# Fitting a Helical Minibinder to the Terminase Small Subunit

The starting design was a 94-residue minibinder made of two helices joined by a loop. Modeling could not place it reliably on its target, the terminase small subunit. All structures and binding outcomes described here were computed predictions rather than measurements.

Target sequence: MSKKDLDTLIDEALDNIRSDRQSAKEFLNEIANHIAKDPEQNKYLSPVAAKHVETMQRSNEQLVKIIGIRQKGQASKMSLSDEDKDSIFDLIQDSPTDVN

Starting binder: SKGLGKAGKEEEKKKEQREAAKVVAKFIRASMKILRSQIKSLEKALAVVKKALKTDDDKEFLQTLADALEELMEGNAEAIAILKRSLKNAKKLL

A model of the two together, with the target as the first chain:
């Protein structure tokens, strides 16, 4: 996989991360407003907030992995390990399912 | 029920609200901890990119990537601020 291919994956991951984060931020603000207005719903809303935070964490971890693989490849002029190739494959598979 | 006064029913509802607020506060604190851990992970990636900026020819892409990483860290800080407001509001019910 070339450096240009990794840059394309990084750009795509960033776009997905920005979209997911905007949605998560909107839900977190709405949950904060409901906690202020309707405390009885708070116990049902807290797991929803936690799920959005977990989505933000997962997307960040994927991005950090791709950046590491890109810089490792640039520095060593390239022999991707089998583990690096598996990590890239997993990220490609996960990105389409994370859009939801 | 009819055998209980309105004051007794209001006290039971307030007790339930306090218990719900404790659960919410626990989830909010856990969520903030996760967001802070993510900032540390993003800081590590940013350090790698900043080191590469000193030596590599891809400065335009690497600078764009560094800016994006800072944007993501700022977004996590913003989410933490939102959760702090929620935590303060939940504590009012305790």
């Amino acid at each position: 996989m070339s450096k240009k291919d990794l840059d394309t994956l990084i750009d795509e991951a960033l776009d997905n991360i920005r979209s997911d984060r905007q949605s998560a931020k909107e839900f977190l603000n709405e949950i904060a407003n409901h906690i202020a207005k309707d405390p009885e719903q708070n116990k049902y809303l807290s797991p929803v907030a936690a799920k959005h935070v977990e989505t933000m964490q997962r997307s960040n971890e994927q991005l950090v992995k791709i950046i590491g693989i890109r810089q490792k490849g640039q520095a060593s002029k390239m022999s991707l390990s089998d583990e690096d190739k598996d990590s890239i494959f997993d990220l490609i598979q996960d990105s389409p399912t994370d859009v939801n | 029920s009819k055998g209980l006064g309105k004051a007794g029913k209001e006290e039971e509802k307030k007790k339930e609200q306090r218990e719900a607020a404790k659960v919410v506060a626990k989830f909010i604190r856990a969520s903030m901890k996760i967001l802070r851990s993510q900032i540390k992970s993003l800081e590590k990636a940013l350090a790698v990119v900043k080191k590469a900026l000193k030596t590599d020819d891809d400065k335009e892409f690497l600078q764009t990537l560094a800016d994006a990483l800072e944007e993501l860290m700022e977004g996590n800080a913003e989410a933490i601020a939102i959760l702090k407001r929620s935590l303060k509001n939940a504590k009012k019910l305790l």

Each variant was made from the running best, initially this design, and compared with it. All replacements were in the binder.

## 1. Asp56Asn and Asn76Ser

With Asp56Asn and Asn76Ser made together, binding was predicted to be poorer. The first removed a negative charge from the loop, and the second shortened a polar side chain in helix 2. Neither design had a dependable pose, so contacts could not explain the decline.

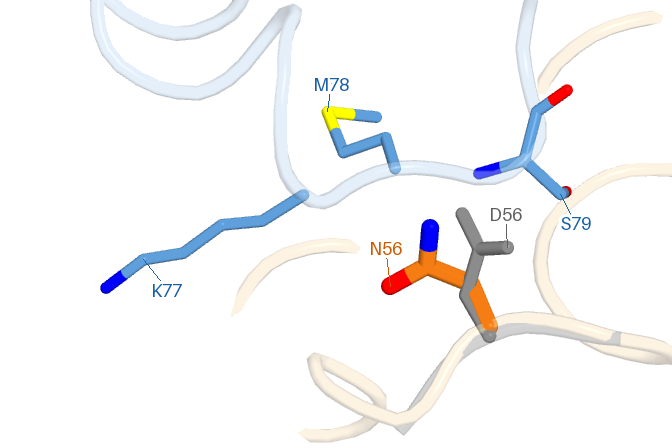
Asp56Asn near target Lys77, Met78 and Ser79, with the old binder overlaid on the new pose (old side chain gray, new orange, target blue). In every panel, a dashed line is a polar contact in that particular model; only those that persist from model to model count as bonds in the text.

## 2. Phe61Leu and Ile82Asn

For this binder, Phe61Leu with Ile82Asn hindered predicted binding. Helix 2 lost an aromatic ring at one site and traded a hydrocarbon side chain for an amide at another. Placement remained uncertain, and neither replacement could be blamed alone.

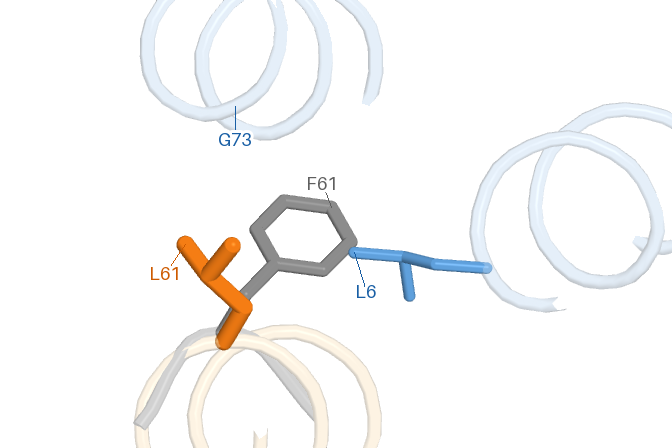
Phe61Leu near target Leu6 and Gly73, with the old binder overlaid.

## 3. Gln17Lys

The Gln17Lys variant showed reduced binding in the model. A neutral amide in helix 1 became a positive charge on an already lysine-rich binder, but no reliable contacts linked that charge to the result.

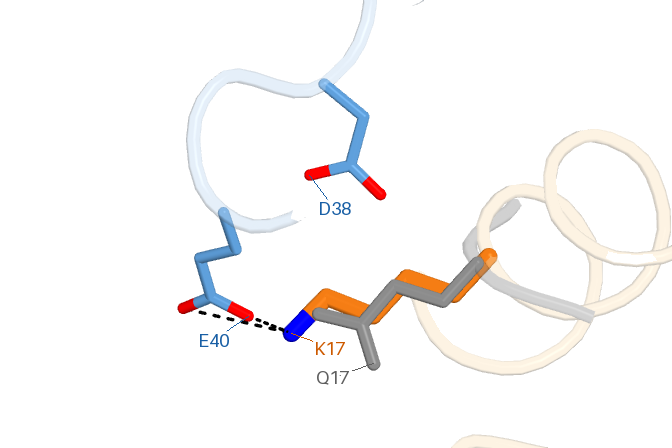
Gln17Lys near target Asp38 and Glu40, with the old binder overlaid.

## 4. Asp56Pro and Leu69Ile

The computed affinity of the variant carrying Asp56Pro and Leu69Ile came out behind the running best. Proline restricts a loop's backbone, and isoleucine suits a helix less well than leucine. Without a settled pose, the role of either effect was unknown.

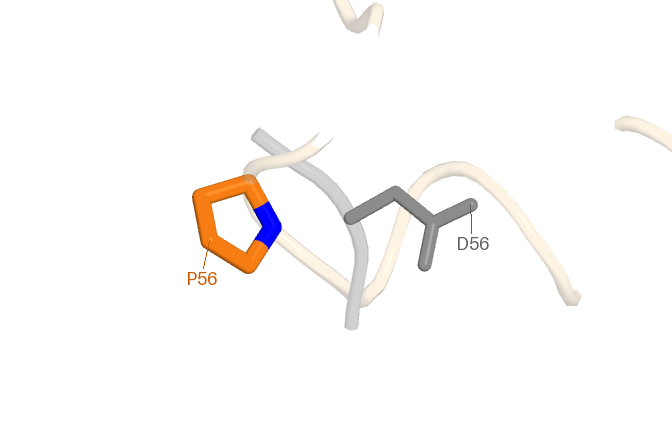
Asp56Pro with the old binder overlaid and no target residue near enough to draw.

## 5. Phe27Tyr

In the presence of Phe27Tyr, modeled binding appeared diminished. The replacement added a hydroxyl to an aromatic ring in helix 1, but the complex was too uncertain to show what that group met.

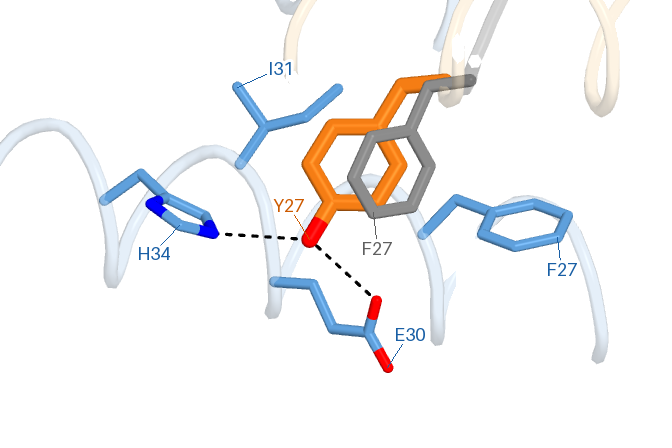
Binder Phe27Tyr near the target's Phe27, Glu30, Ile31 and His34, with the old binder overlaid.

## 6. Ile82Tyr

With Ile82Tyr in place, binding was expected to be poorer. A branched aliphatic side chain in helix 2 gave way to a larger ring with a polar tip. Again there was no trustworthy interface to interpret.

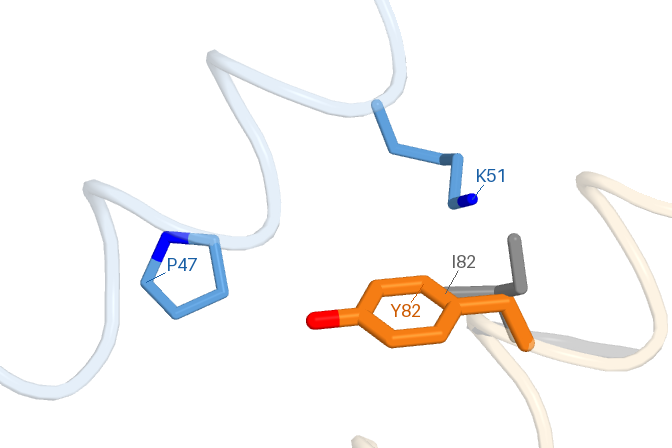
Ile82Tyr near target Pro47 and Lys51, with the old binder overlaid.

## 7. Arg85Lys

Arg85Lys hindered this binder's computed binding. It kept the positive charge in helix 2 but gave up arginine's broader capacity for hydrogen bonding. The unresolved pose left the cause open.

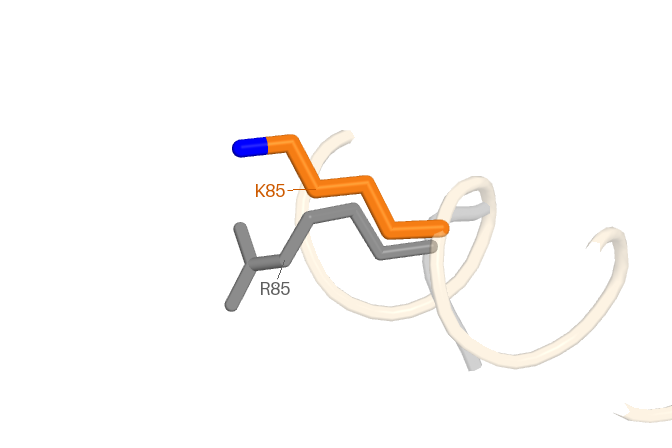
Arg85Lys with the old binder overlaid and no target residue within drawing range.

## 8. Ala52Ile

The Ala52Ile variant showed reduced predicted binding. It put a bulkier residue in place of a helix-favoring alanine late in helix 1, and yielded no reliable contacts. The starting design remained the running best.

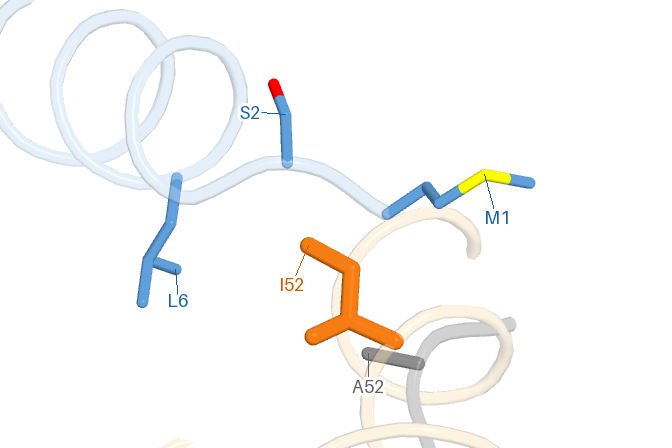
Ala52Ile near target Met1, Ser2 and Leu6, with the old binder overlaid.

## 9. Gln38Gly

The predicted affinity of the Gln38Gly variant came out far ahead of the running best. The previously unplaced binder now took a defined pose, in which the backbone of Gly38 in helix 1 formed a hydrogen bond with target Gln57.

Glycine usually costs a helix some stability, but its lack of a side chain lets neighboring helices approach closely. Glutamine had probably obstructed such an approach to the target. Gln38Gly was carried forward.

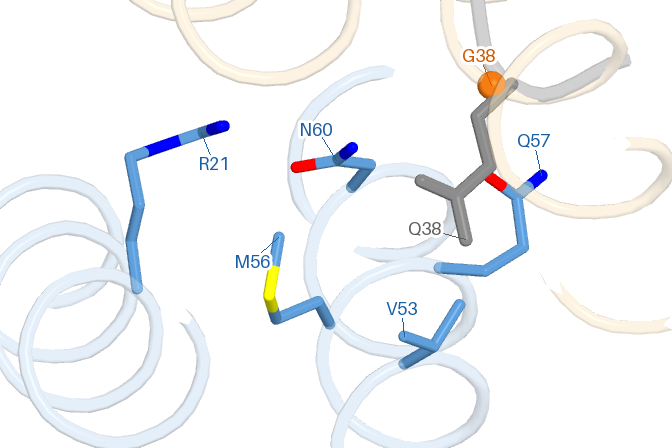
Gln38Gly among target Arg21, Val53, Met56, Gln57 and Asn60.

## 10. Ile34Val

In the presence of Ile34Val, modeled binding appeared greatly diminished. One turn from Gly38, valine still touched target Val53 and Gln57, as isoleucine had. Elsewhere, however, binder Ser41 lost its hydrogen bond to target Glu61, and binder Asn89 lost contact with target Ile35. Isoleucine's extra carbon may have helped seat the whole binder, and Ile34 was retained.

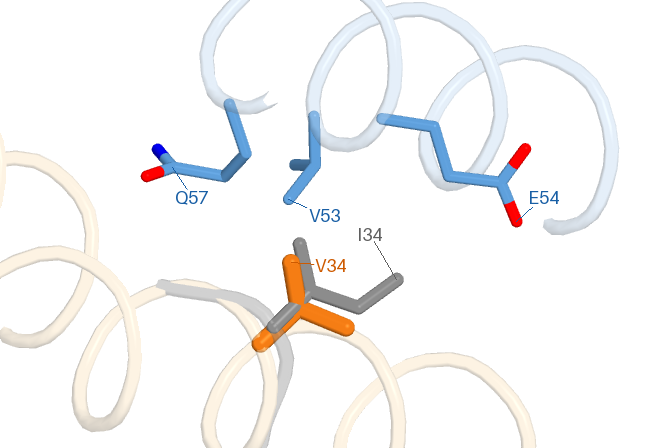
Ile34Val beside target Val53, Glu54 and Gln57.

## 11. Glu16Pro and Ala20Gly

When Glu16Pro and Ala20Gly were both made, binding was predicted to be poorer. Glu16 had sat near the like charge of target Glu40, and proline replaced that repulsion with a packing contact. However, Ala20 had rested against target Pro39, Glu40 and Lys43, whereas glycine only grazed Pro39.

Binder Asp58 gained contact with target Lys3, and binder Asn76 a hydrogen bond to target Gln57. Against this, the binder lost its hydrogen bonds from Gly38 to target Gln57 and from Ser41 to target Glu61, along with its Leu65 contact with target Ile10. Proline and glycine could each have unsettled helix 1, and neither was kept.

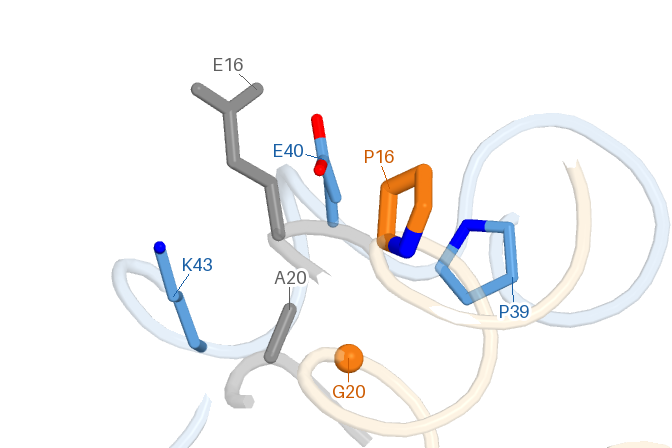
Glu16Pro and Ala20Gly opposite target Pro39, Glu40 and Lys43.

## 12. Ile82Asp

For this binder, Ile82Asp severely hindered predicted binding. Isoleucine in helix 2 had lain against target Leu28 and Asn29, but with aspartate the binder could no longer be placed reliably. Burying a charge beside leucine was probably costly. The earlier declines with tyrosine, and with asparagine in a paired replacement, were also consistent with a preference for a medium-sized aliphatic residue. Ile82 stayed.

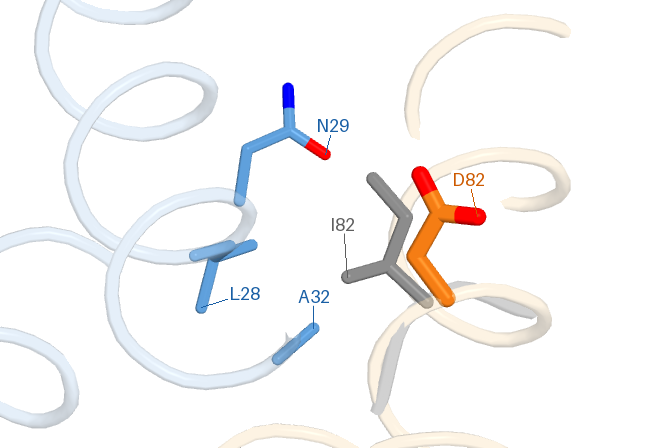
Ile82Asp laid onto the earlier design's pose, near target Leu28, Asn29 and Ala32.

## 13. Val24Ser and Leu69Thr

The variant with Val24Ser and Leu69Thr showed improved binding in the model. In helix 1, Val24 had touched target Ile35 and Asn42. Serine kept the Asn42 contact and used its hydroxyl to hydrogen-bond with target Ser46, a plausible match for this polar patch. In helix 2, Leu69 had leaned on target Ile67, while threonine only brushed target Leu63 and Ile67.

Contacts also shifted along helix 1. Binder Leu35, Ala45 and Val48 gained target Met56, Leu91 and Ser87, respectively, while binder Ala20, Val23 and Phe27 lost target Pro39, Lys43 and Ala50. The benefit could not be assigned to either replacement alone, and both were carried forward.

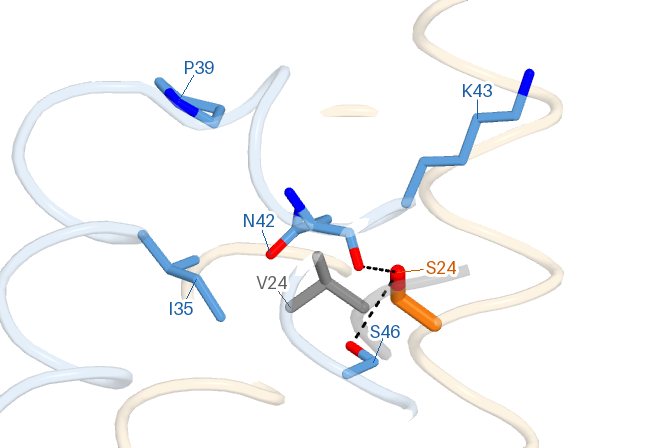
Val24Ser among target Ile35, Pro39, Asn42, Lys43 and Ser46.

## 14. Phe27Ile

The computed affinity of the Phe27Ile variant came out ahead of the running best. Isoleucine met the same target residues as phenylalanine, Ser46 and Pro47, and the gains lay nearby. Binder Gln17 and Ser24 formed hydrogen bonds with target Glu40 and Asn42, respectively, and binder Ile28 reached target Ser46. Removing the ring may have let this stretch of helix 1 settle closer. This variant became the running best.

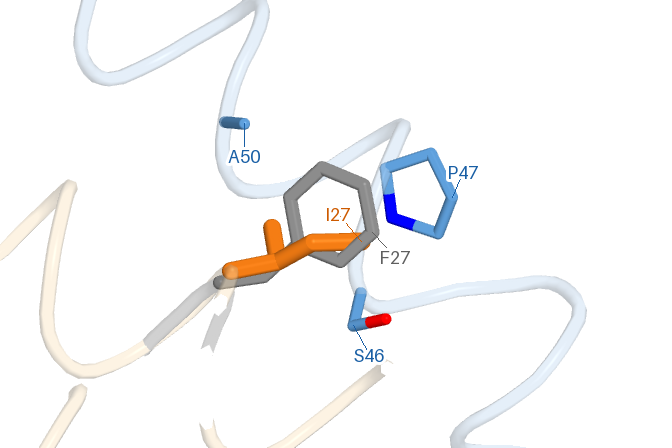
Phe27Ile beside target Ser46, Pro47 and Ala50.

## 15. Ile27Tyr

In the presence of Ile27Tyr, predicted binding appeared diminished. Contact with target Ser46 and Pro47 persisted, but binder Ser24 lost a hydrogen bond to target Asn42, and binder Asn89 parted from target Ile35 and Ala36. Both aromatic residues had now fared worse than isoleucine, suggesting that a ring here disturbed the surrounding fit. Ile27 was retained.

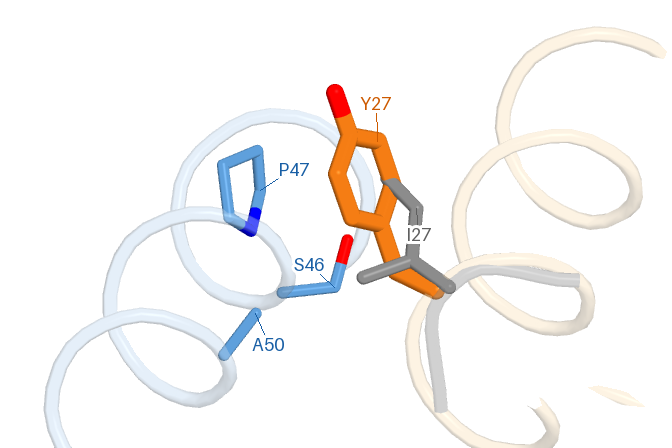
Ile27Tyr beside target Ser46, Pro47 and Ala50.

## 16. Leu72Val

With Leu72Val made, binding was expected to be comparable. The shorter residue in helix 2 no longer reached target Ile17, but kept its contacts with target Arg21 and Leu63 and its backbone hydrogen bond to Arg21. Binder Leu42 gained contact with target Leu63, while binder Asp58 lost its packing against target Lys3. These changes may have offset one another, and Leu72 stayed.

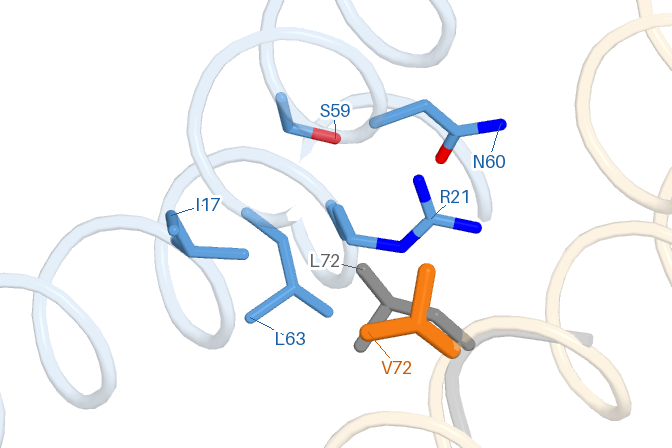
Leu72Val among target Ile17, Arg21, Ser59, Asn60 and Leu63.

## The final design and the target's preferences

Variant 14 was the best overall, with far better predicted binding than the start. It carried Val24Ser, Phe27Ile, Gln38Gly and Leu69Thr.

Final binder: SKGLGKAGKEEEKKKEQREAAKVSAKIIRASMKILRSGIKSLEKALAVVKKALKTDDDKEFLQTLADATEELMEGNAEAIAILKRSLKNAKKLL

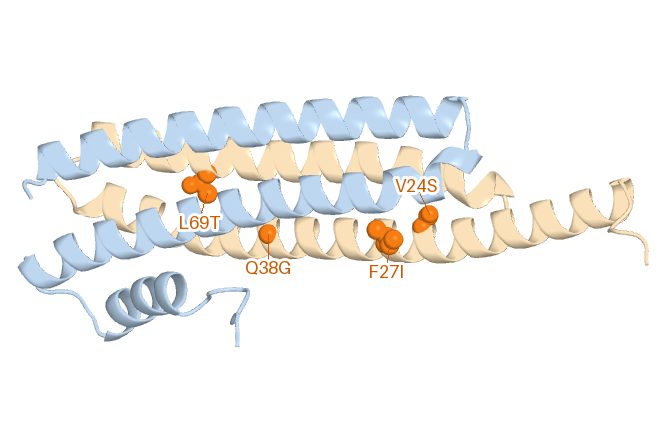
The final complex, with the target pale blue, the binder pale orange and side chains that differ from the start as orange spheres.

The predictions favored a long, largely hydrophobic interface shared by both binder helices. On helix 1, Ile34 and Leu35 met target Val53, while Ala45 and Val49 met target Ile67. On helix 2, Phe61, Leu72 and Ile82 covered target Ile10, Ile17 and Leu28, respectively. Complementary charges accompanied this packing, with binder Lys44, Lys51, Glu71 and Glu78 pairing with target Asp94, Asp84, Arg18 and Lys25, and the loop's Asp58 with target Lys3 and Arg70.

Among the binder residues compared, the predictions most strongly favored glycine at 38 and isoleucine at 34 and 82. They also preferred isoleucine at 27 and, taken as a pair, small polar residues at 24 and 69, while position 72 accepted leucine or valine. They argued against glutamine's bulk at 38, a shorter side chain at 34, a negative charge at 82, aromatic rings at 27 or 82, and the combination of proline at 16 with glycine at 20.